# Mutational analysis of a nanobody designed against a DUF218 protein

The target was a DUF218 domain-containing protein from Photobacterium.

Target sequence: MADRLYQHAQTIWDYHVLNHNLKPADCIVVLGSNDVRVAERAAELFHLGLSSKVLFSGGVGELTQNMFDCSEAEAFASIAMSLGVPQDAILIESRSTNTGENILFSQQLFDQERINPQSILLVQKPFMERRAFATAQVYWANKNLQVTSPRLSFGDYPNEILSFPDIVNVMLGDLQRIDEYPALGYSVKQDIPLDVWHAYEQLVALGFNGHLLKK

Starting nanobody (numbered sequentially, not by an antibody scheme): EVQVVESGGGLVQPGGSLRLSCAASGFSFSRSSVYIGWYRQAPGNQHERVAIILSTGSAFYPDSVKGRFTISRDNAKNTGYLQMNSLKSEDTAVYYCATYVVSKNLRLYDYWGQGTQVTVSS

Co-folded model of the target and the binder:
């Protein structure tokens, strides 16, 4: 039972992680959340020379609504600065509340700063790489896009903030959105292999429905 | 109460090695988002960062120590380490460990030890 559940979850995880071979980009764009490892990854990528500019995107989310010291983007920027990313390399977009707004408002900030990156390296949680990439392709169809995440295995990714069930719920919700959002124009279509769809159905049947779309 | 305590400093000849330890209490490396930095300060200078290790285990170093220093962490023991090899006189400084803790509310806290002296002298 638990071994089959884990194997299904691993199949979904592997589908979400794109494993792009990273090349230098004009800007790193970091999607905010409650997972600070994403900010650590952004600082790592900066120090590896993959870009000289980092944009943090994300407003006030559910996790920070009771403690409104700063937006997700501002919190991630503070982490990056503590890790040695200079302030003059950092742009902050702090109004966005979803993945589409992350991209749209980041483009508005590029316009305000009078910069026009032709290549973008997205940074997100591993199990949200595919949807973030597919969403960005709608708004940045004419840019060279890459996506990456903290390089941890599925087995090592759960922590005190993101439990194994939390990750599974989000992965299934993101898979459902990958299937449904292209018809709404929110993301580009992504193929879903039959074994991935089978794993999804098995996990939903086991009760992992906390992030599915309502209806 | 949060405490950070460095140990392992001392007098060593050029070319020698030392292993510094950074023991933390009052929070858990396993239950918090924690990354660790080692810094050094010679008299009259600003703090120089000599190593960072991320919560994921990835590490990076400035050119001045790359290849000679290795940072590591043992989350079960709440301890970070700095292995310093091929020491030079220019490495003489007080070495500080900083632990960076990010709360579930995305607030960044930094906790510093009082430092441990490293002296490289023939």
């Amino acid at each position: 039972m638990a071994d089959r559940l884990y194997q299904h979850a691993q199949t979904i995880w592997d589908y979400h992680v794109l494993n792009h071979n990273l090349k230098p980009a004009d800007c790193i764009v970091v999607l905010g959340s409650n997972d600070v490892r994403v900010a650590e990854r952004a600082a790592e990528l900066f120090h590896l020379g993959l870009s000289s500019k980092v944009l943090f995107s994300g407003g006030v989310g559910e996790l920070t609504q009771n403690m409104f010291d700063c937006s997700e983007a501002e919190a991630f920027a503070s982490i990056a600065m503590s890790l040695g990313v200079p302030q003059d390399a950092i742009l902050i977009e702090s109004r966005s509340t979803n993945t589409g707004e992350n991209i749209l408002f980041s483009q508005q900030l590029f316009d305000q700063e009078r910069i026009n990156p032709q290549s973008i390296l997205l940074v997100q949680k591993p199990f949200m790489e595919r949807r973030a990439f597919a969403t960005a392709q709608v708004y940045w169809a004419n840019k060279n896009l890459q996506v990456t995440s903290p390089r941890l295995s599925f087995g090592d990714y759960p922590n005190e903030i993101l439990s194994f069930p939390d990750i599974v719920n989000v992965m299934l919700g993101d898979l459902q959105r990958i299937d449904e959002y292209p018809a709404l124009g929110y993301s580009v279509k992504q193929d879903i292999p039959l074994d991935v769809w089978h794993a999804y159905e098995q996990l939903v049947a086991l009760g992992f429905n906390g992030h599915l779309l309502k209806k | 109460e949060v405490q950070v305590v460095e140990s392992g400093g001392g007098l060593v000849q050029p070319g020698g090695s030392l292993r510094l330890s950074c023991a933390a209490s009052g929070f858990s490396f396993s239950r918090s988002s924690v990354y660790i930095g080692w810094y050094r300060q010679a008299p009259g200078n600003q703090h120089e960062r000599v190593a960072i290790i991320l919560s994921t285990g990835s590490a990076f170093y400035p050119d001045s120590v790359k290849g000679r220093f290795t940072i590591s962490r043992d989350n079960a023991k709440n301890t970070g380490y700095l292995q310093m090899n091929s020491l030079k006189s220019e490495d003489t400084a007080v070495y500080y460990c900083a632990t960076y803790v990010v709360s579930k509310n995305l607030r960044l806290y930094d906790y510093w030890g009082q430092g441990t002296q490293v002296t490289v002298s023939s």

All structures and effects on binding described here were inferred by computation, and none was measured.

Step 1. The mutations L54Y, T56L and V102I made the starting nanobody a much poorer predicted binder. In the parent sequence, Leu54 lay against target Glu40 and Leu83, Thr56 against target Arg37 and Leu152, and Val102 against target Val36 and Ile79. All three replacements were larger and may have crowded these sites, but the variant could not be placed reliably.

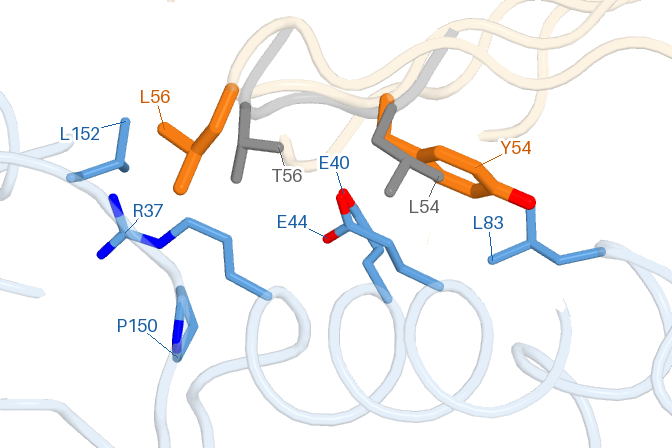
L54Y and T56L laid onto the parent pose near target Arg37, Glu40, Leu83 and Leu152, with old side chains gray, new ones orange and target residues blue. In every panel, a dashed line is a polar contact in that particular model; the text follows the consensus of the predictions, so the two can differ.

Step 2. With T56S and K104R, the modelled interaction became far weaker. Ser56, lacking threonine's methyl group, left target Arg37 and Leu152 and only grazed Glu44. Binder Leu54 lost its packing on target Glu40, and binder Ser55 its backbone hydrogen bond to that residue. This loosening of CDR2 apparently outweighed the gains, which included a hydrogen bond from Arg104 to the backbone of target Glu160.

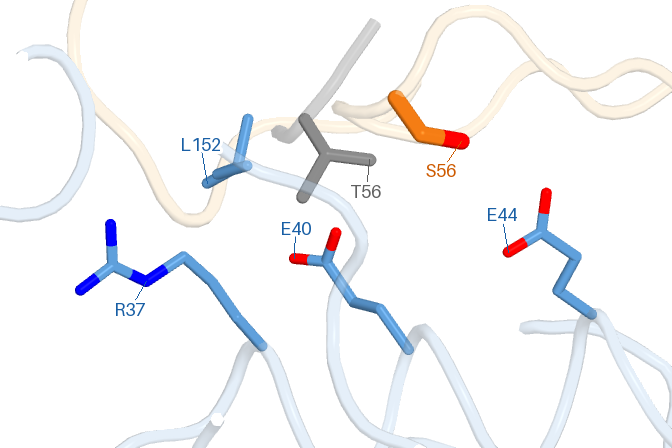
T56S beside target Arg37, Glu40, Glu44 and Leu152.

Step 3. S30R, S58N and F60Y together ranked far lower than the parent sequence. Binder position 30 still only brushed target Glu160, and Asn58 kept the hydrogen bond to target Glu44. The ring at binder position 60 exchanged target His47 for packing and a hydrogen bond with Glu44, while binder Tyr35 came off target Glu40. The lost packing may have mattered more than the added polar contact.

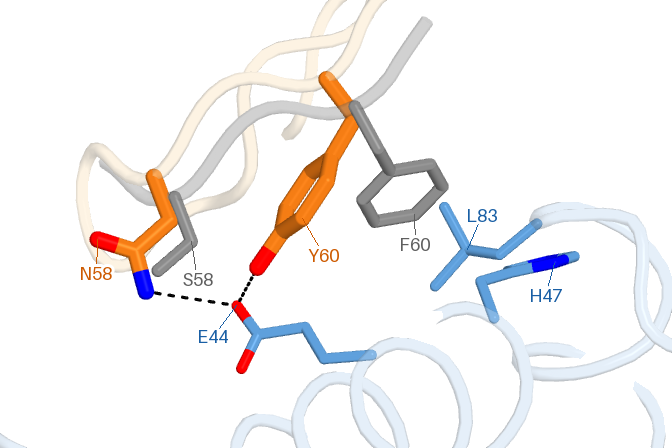
F60Y and S58N with target Glu44, His47 and Leu83.

Step 4. L54Y paired with S55A came out far behind in the prediction and gave no dependable pose. Alanine removed the hydroxyl through which Ser55 had bonded to target Glu40. Tyrosine again replaced the leucine lying against target Glu40 and Leu83, suggesting that a bulky ring fitted poorly there.

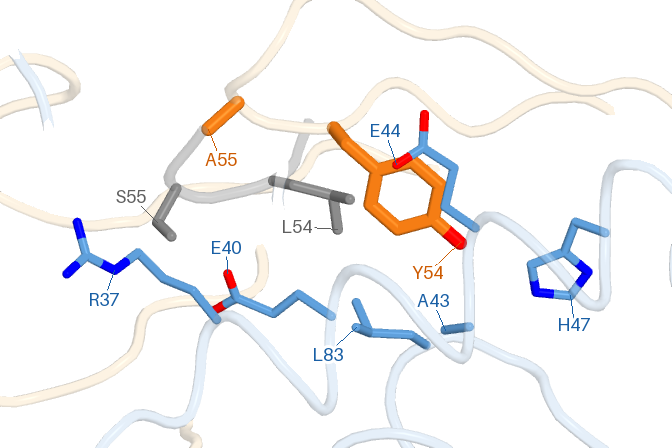
L54Y and S55A near target Glu40, Glu44 and Leu83.

Step 5. S33R and L54M produced a much better predicted binder, which became the parent sequence. Ser33 had scarcely reached target Val36, whereas Arg33 packed against it and formed a salt bridge with target Glu40. Met54, flexible and unbranched, retained leucine's contacts with target Glu40 and Leu83. Binder Tyr35 switched its hydrogen bond from target Ser82 to Glu40, binder Arg49 engaged target Gly84, and binder Arg31 lost its salt bridge to target Glu160. The new pairing around Glu40 was a plausible source of the gain, although neither mutation was tested alone.

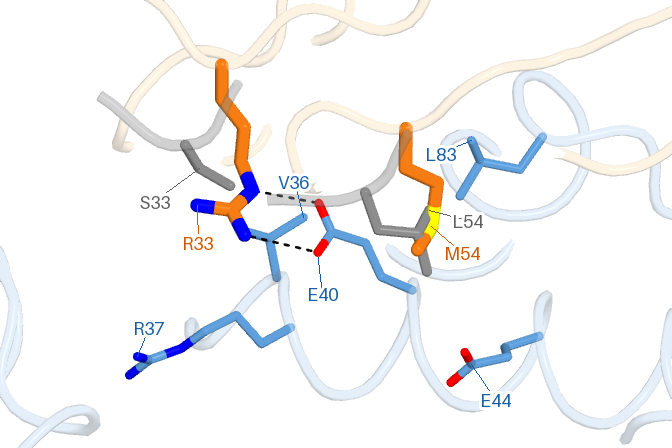
S33R and L54M with target Val36, Glu40 and Leu83.

Step 6. Adding S30I, I52V and L108V strengthened the modelled interaction, and all three were carried forward. Leu108 had rested on target Ser82; the shorter Val108 sat against target Ser78 and Ile79, and binder Val102 regained contact with Ile79. Val52 stayed on target Leu83, and Ile30, like the serine before it, had no persistent partner. Better coverage of the hydrophobic Ile79 may have outweighed the loss of binder Arg49's hydrogen bond to the backbone of target Gly84.

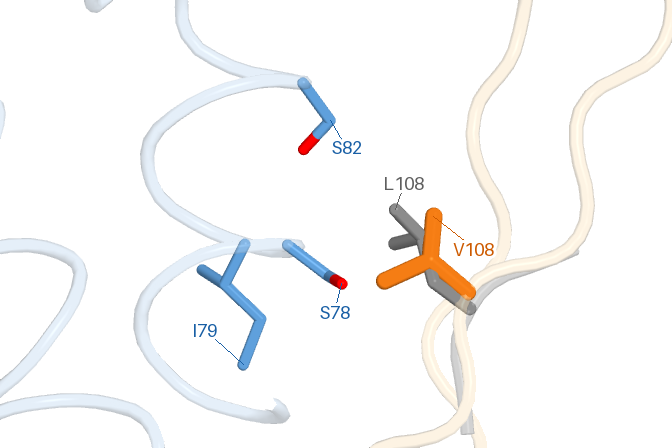
L108V beside target Ser78, Ile79 and Ser82.

Step 7. The variant carrying Y35N and F60Y ranked far below the new parent sequence, and its position on the target was uncertain. Tyr35 had hydrogen-bonded to target Glu40 while covering Ile79 and Leu83, a span that the small, polar asparagine probably could not match. The hydroxyl added to Phe60, which had lain against target Glu44 and His47, may also have contributed.

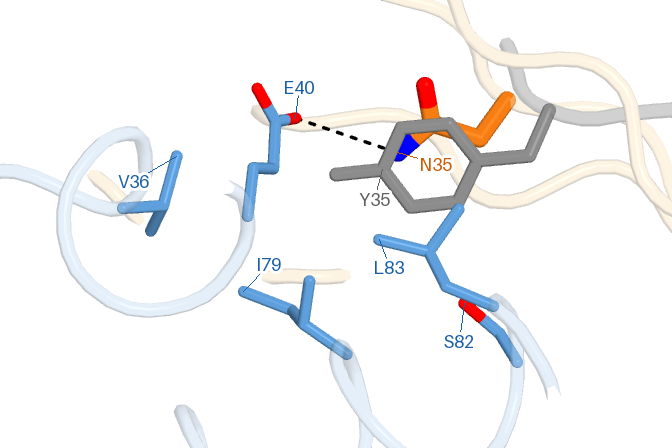
Y35N near target Glu40, Ile79 and Leu83.

Step 8. M54Y, N105I and L106I greatly weakened the modelled interaction, leaving no reliable pose. Asn105 had been marginal, but Leu106 had nestled among target Asn34, Val36, Leu63, Ala75 and Phe76, where a side chain branching nearer the backbone might fit less well. Tyrosine at binder position 54 was also a suspect, as in steps 1 and 4.

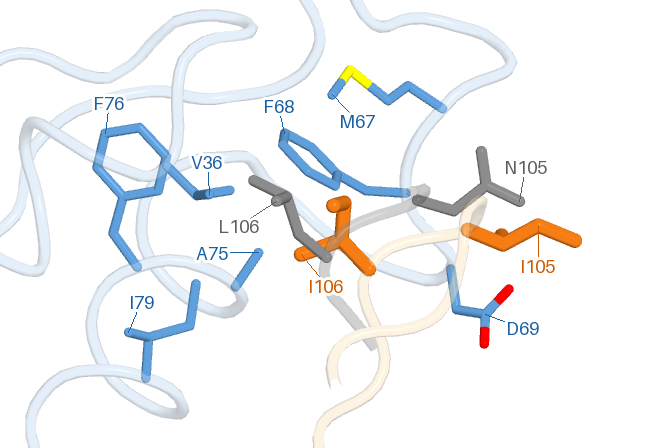
L106I and N105I with target Val36, Met67, Ala75 and Phe76.

Step 9. V52D, M54T and F60Q gave a far poorer predicted binder with no well-defined placement. Val52 and Met54 had both covered target Leu83, and Phe60 had lain along target Glu44 and His47. Charged or polar replacements probably stripped this patch of its hydrophobic cover, and Asp52 added negative charge facing an already acidic helix.

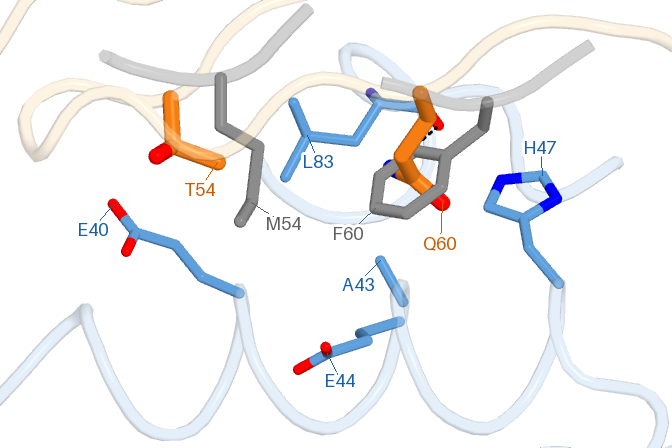
M54T and F60Q near target Glu40, Glu44, His47 and Leu83.

Step 10. The prediction put F60S, L106Y and V108L far behind the parent sequence, without settling on a pose. Serine removed the ring that had met target Glu44 and His47, and tyrosine may have been too large for the site around target Val36 and Phe76. Leu108 restored the starting residue, which had been compatible with a defined pose, so it seemed the least likely cause.

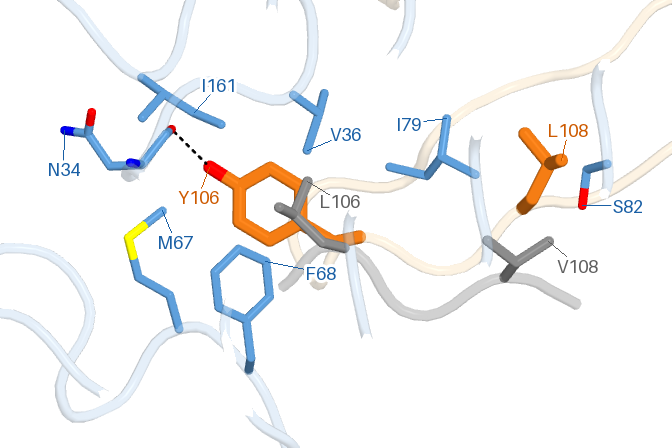
L106Y and V108L with target Asn34, Val36, Ile79 and Ser82.

Step 11. R33W, K104W and V108Y ranked much lower, and no trustworthy complex emerged. Trp33 could not reproduce arginine's salt bridge with target Glu40, and Tyr108 put a large ring where valine had fitted against target Ser78 and Ile79. Either could have accounted for the drop, whereas Lys104 had no stable contact to lose.

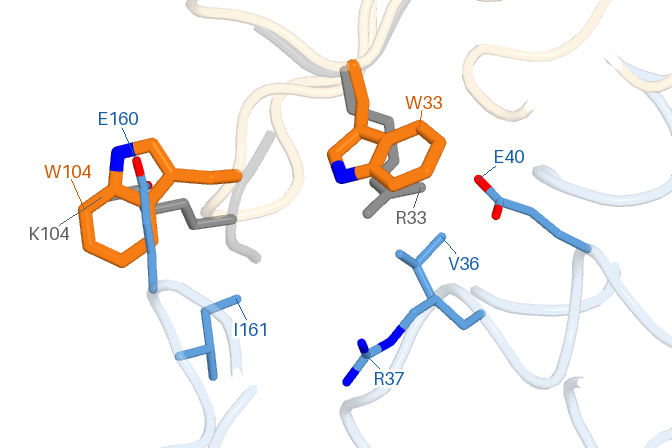
R33W and K104W laid onto the parent pose near target Val36, Glu40, Glu160 and Ile161.

Step 12. With Y35D, K104L and L106S, the modelled interaction was weaker. The nanobody adopted a different pose, in which Asp35 contacted target Leu194, Ser106 skimmed target Glu201 and Leu104 had no steady partner. Replacing Tyr35 and Leu106 with small polar residues presumably removed the hydrophobic anchors for the original site.

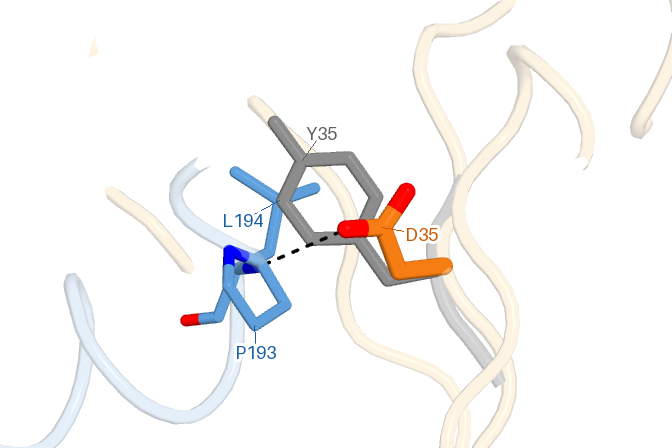
Y35D near target Pro193 and Leu194, with the parent binder laid onto the new pose.

Step 13. Y100F and K104A left the ranking essentially unchanged, and the parent sequence was retained. Phe100 rested on target Ser82 as tyrosine had, and binder position 104 remained unengaged, although binder Val102 slipped off target Ile79. Neither the tyrosine hydroxyl nor the lysine charge appeared to contribute much.

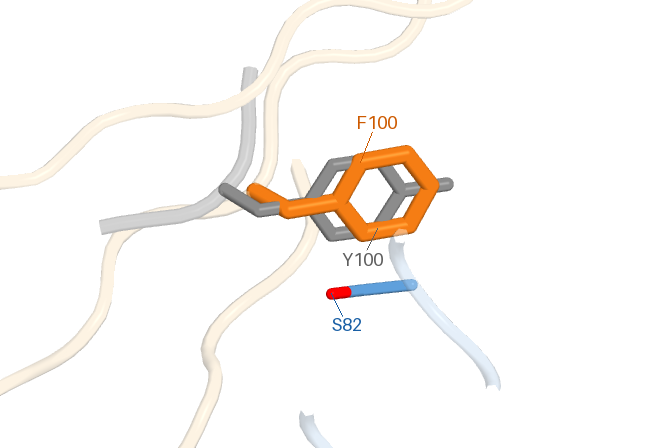
Y100F beside target Ser82.

Step 14. V52I with K104R came out about level with the parent sequence and was not adopted. Ile52 covered target Leu83 just as valine had, and Arg104 made only glancing contact with target Glu160 and Ile161. Either aliphatic residue seemed acceptable at binder position 52, suggesting that I52V had not driven the gain in step 6.

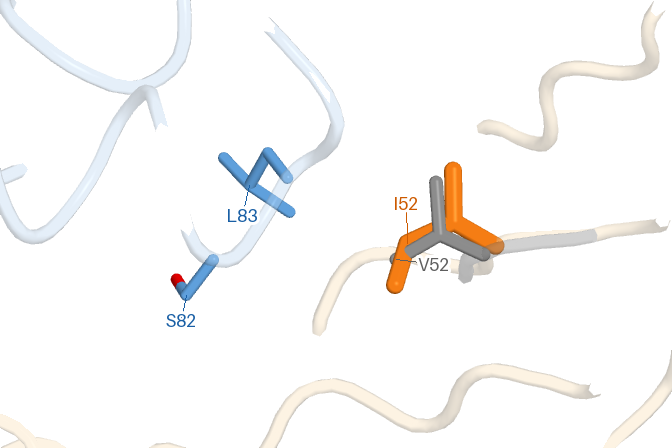
V52I with target Ser82 and Leu83.

Step 15. Y35F, Y100R and R107W yielded a much poorer predicted binder whose pose was unresolved. Phe35 lacked the hydroxyl that had bonded to target Glu40, and Arg100 replaced the ring on target Ser82 with a flexible, charged chain. Arg107 had held no lasting contact in the parent sequence, although tryptophan's bulk could have interfered. These effects could not be separated.

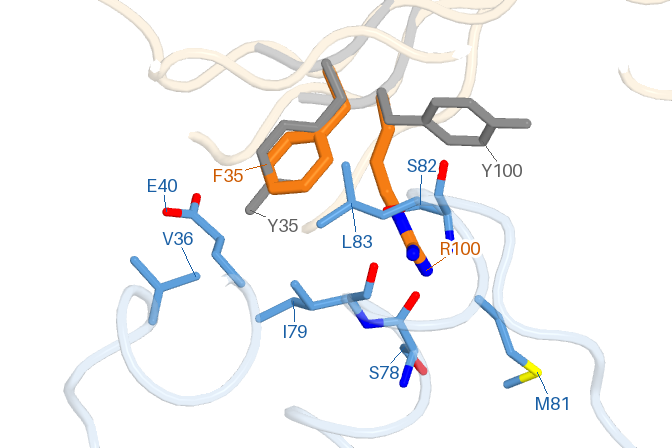
Y35F and Y100R laid onto the parent pose near target Glu40, Ile79, Ser82 and Leu83.

Step 16. F60M, Y100W and S103G ranked lower than the parent sequence. Met60 kept contact with target His47 but traded Glu44 for Leu83, while binder Met54 picked up target Glu44. Trp100 remained on target Ser82, Gly103 stayed clear of the interface, and binder Val102 lost target Ile79. These modest rearrangements did not clearly explain the decline.

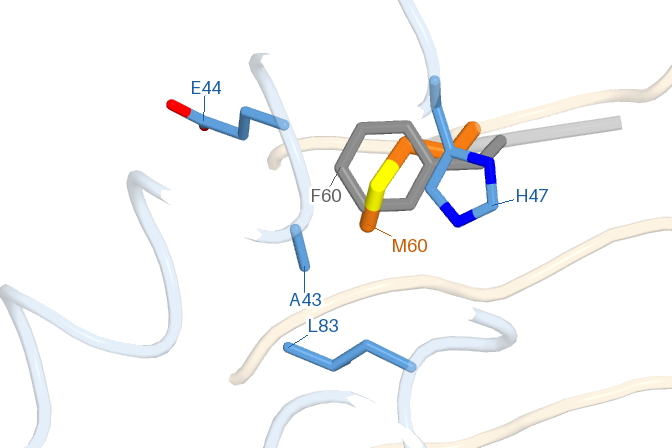
F60M among target Ala43, Glu44, His47 and Leu83.

Step 17. F60R and Y100Q made the modelled interaction far weaker, and the variant could not be positioned with confidence. Both mutations removed aromatic rings, one from target Glu44 and His47 and the other from target Ser82. Arginine might in principle have paired with Glu44, but polar side chains apparently did not substitute for the lost packing.

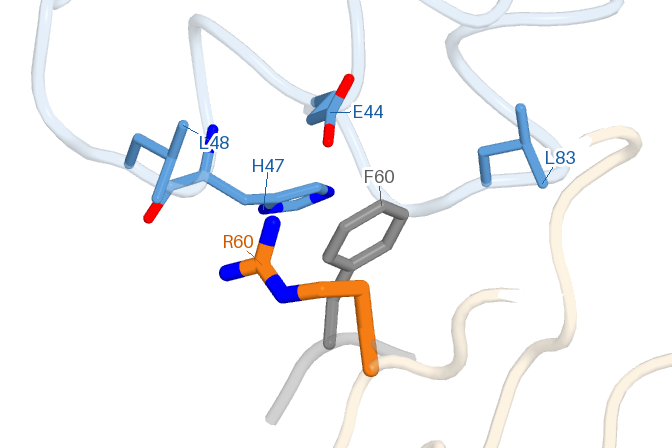
F60R near target Glu44, His47, Leu48 and Leu83.

The best design was the product of step 6, carrying S30I, S33R, I52V, L54M and L108V. It ranked far higher than the starting nanobody, and its interface was predicted with confidence.

Final sequence: EVQVVESGGGLVQPGGSLRLSCAASGFSFIRSRVYIGWYRQAPGNQHERVAVIMSTGSAFYPDSVKGRFTISRDNAKNTGYLQMNSLKSEDTAVYYCATYVVSKNLRVYDYWGQGTQVTVSS

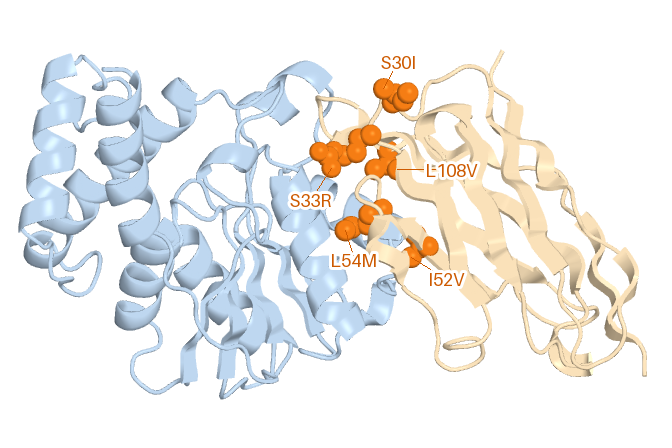
The final complex, with the target pale blue, the binder pale orange and side chains that differ from the start as orange spheres.

The predictions favored a binder that paired with target Glu40 while covering the nearby hydrophobic helical surface. Arginine at binder position 33 supplied the salt bridge, and tyrosine at 35 combined a hydrogen bond to Glu40 with packing on target Ile79 and Leu83. Moderately sized nonpolar side chains surrounded them: valine or isoleucine at 52 and methionine at 54 on target Leu83, valines at 102 and 108 on target Ile79, and leucine at 106 in the site lined by target Val36, Leu63 and Phe76. Phenylalanine was preferred at binder position 60, against target Glu44 and His47, and either tyrosine or phenylalanine served at 100, on target Ser82. Binder position 104 tolerated lysine, alanine or arginine.

The predictions disfavored binders with tyrosine at 54, polar replacements for the rings at 60 and 100, or any of the tested substitutions of Arg33, Tyr35, Phe60 or Leu106. Because every step combined mutations, these preferences for individual positions remained inferences.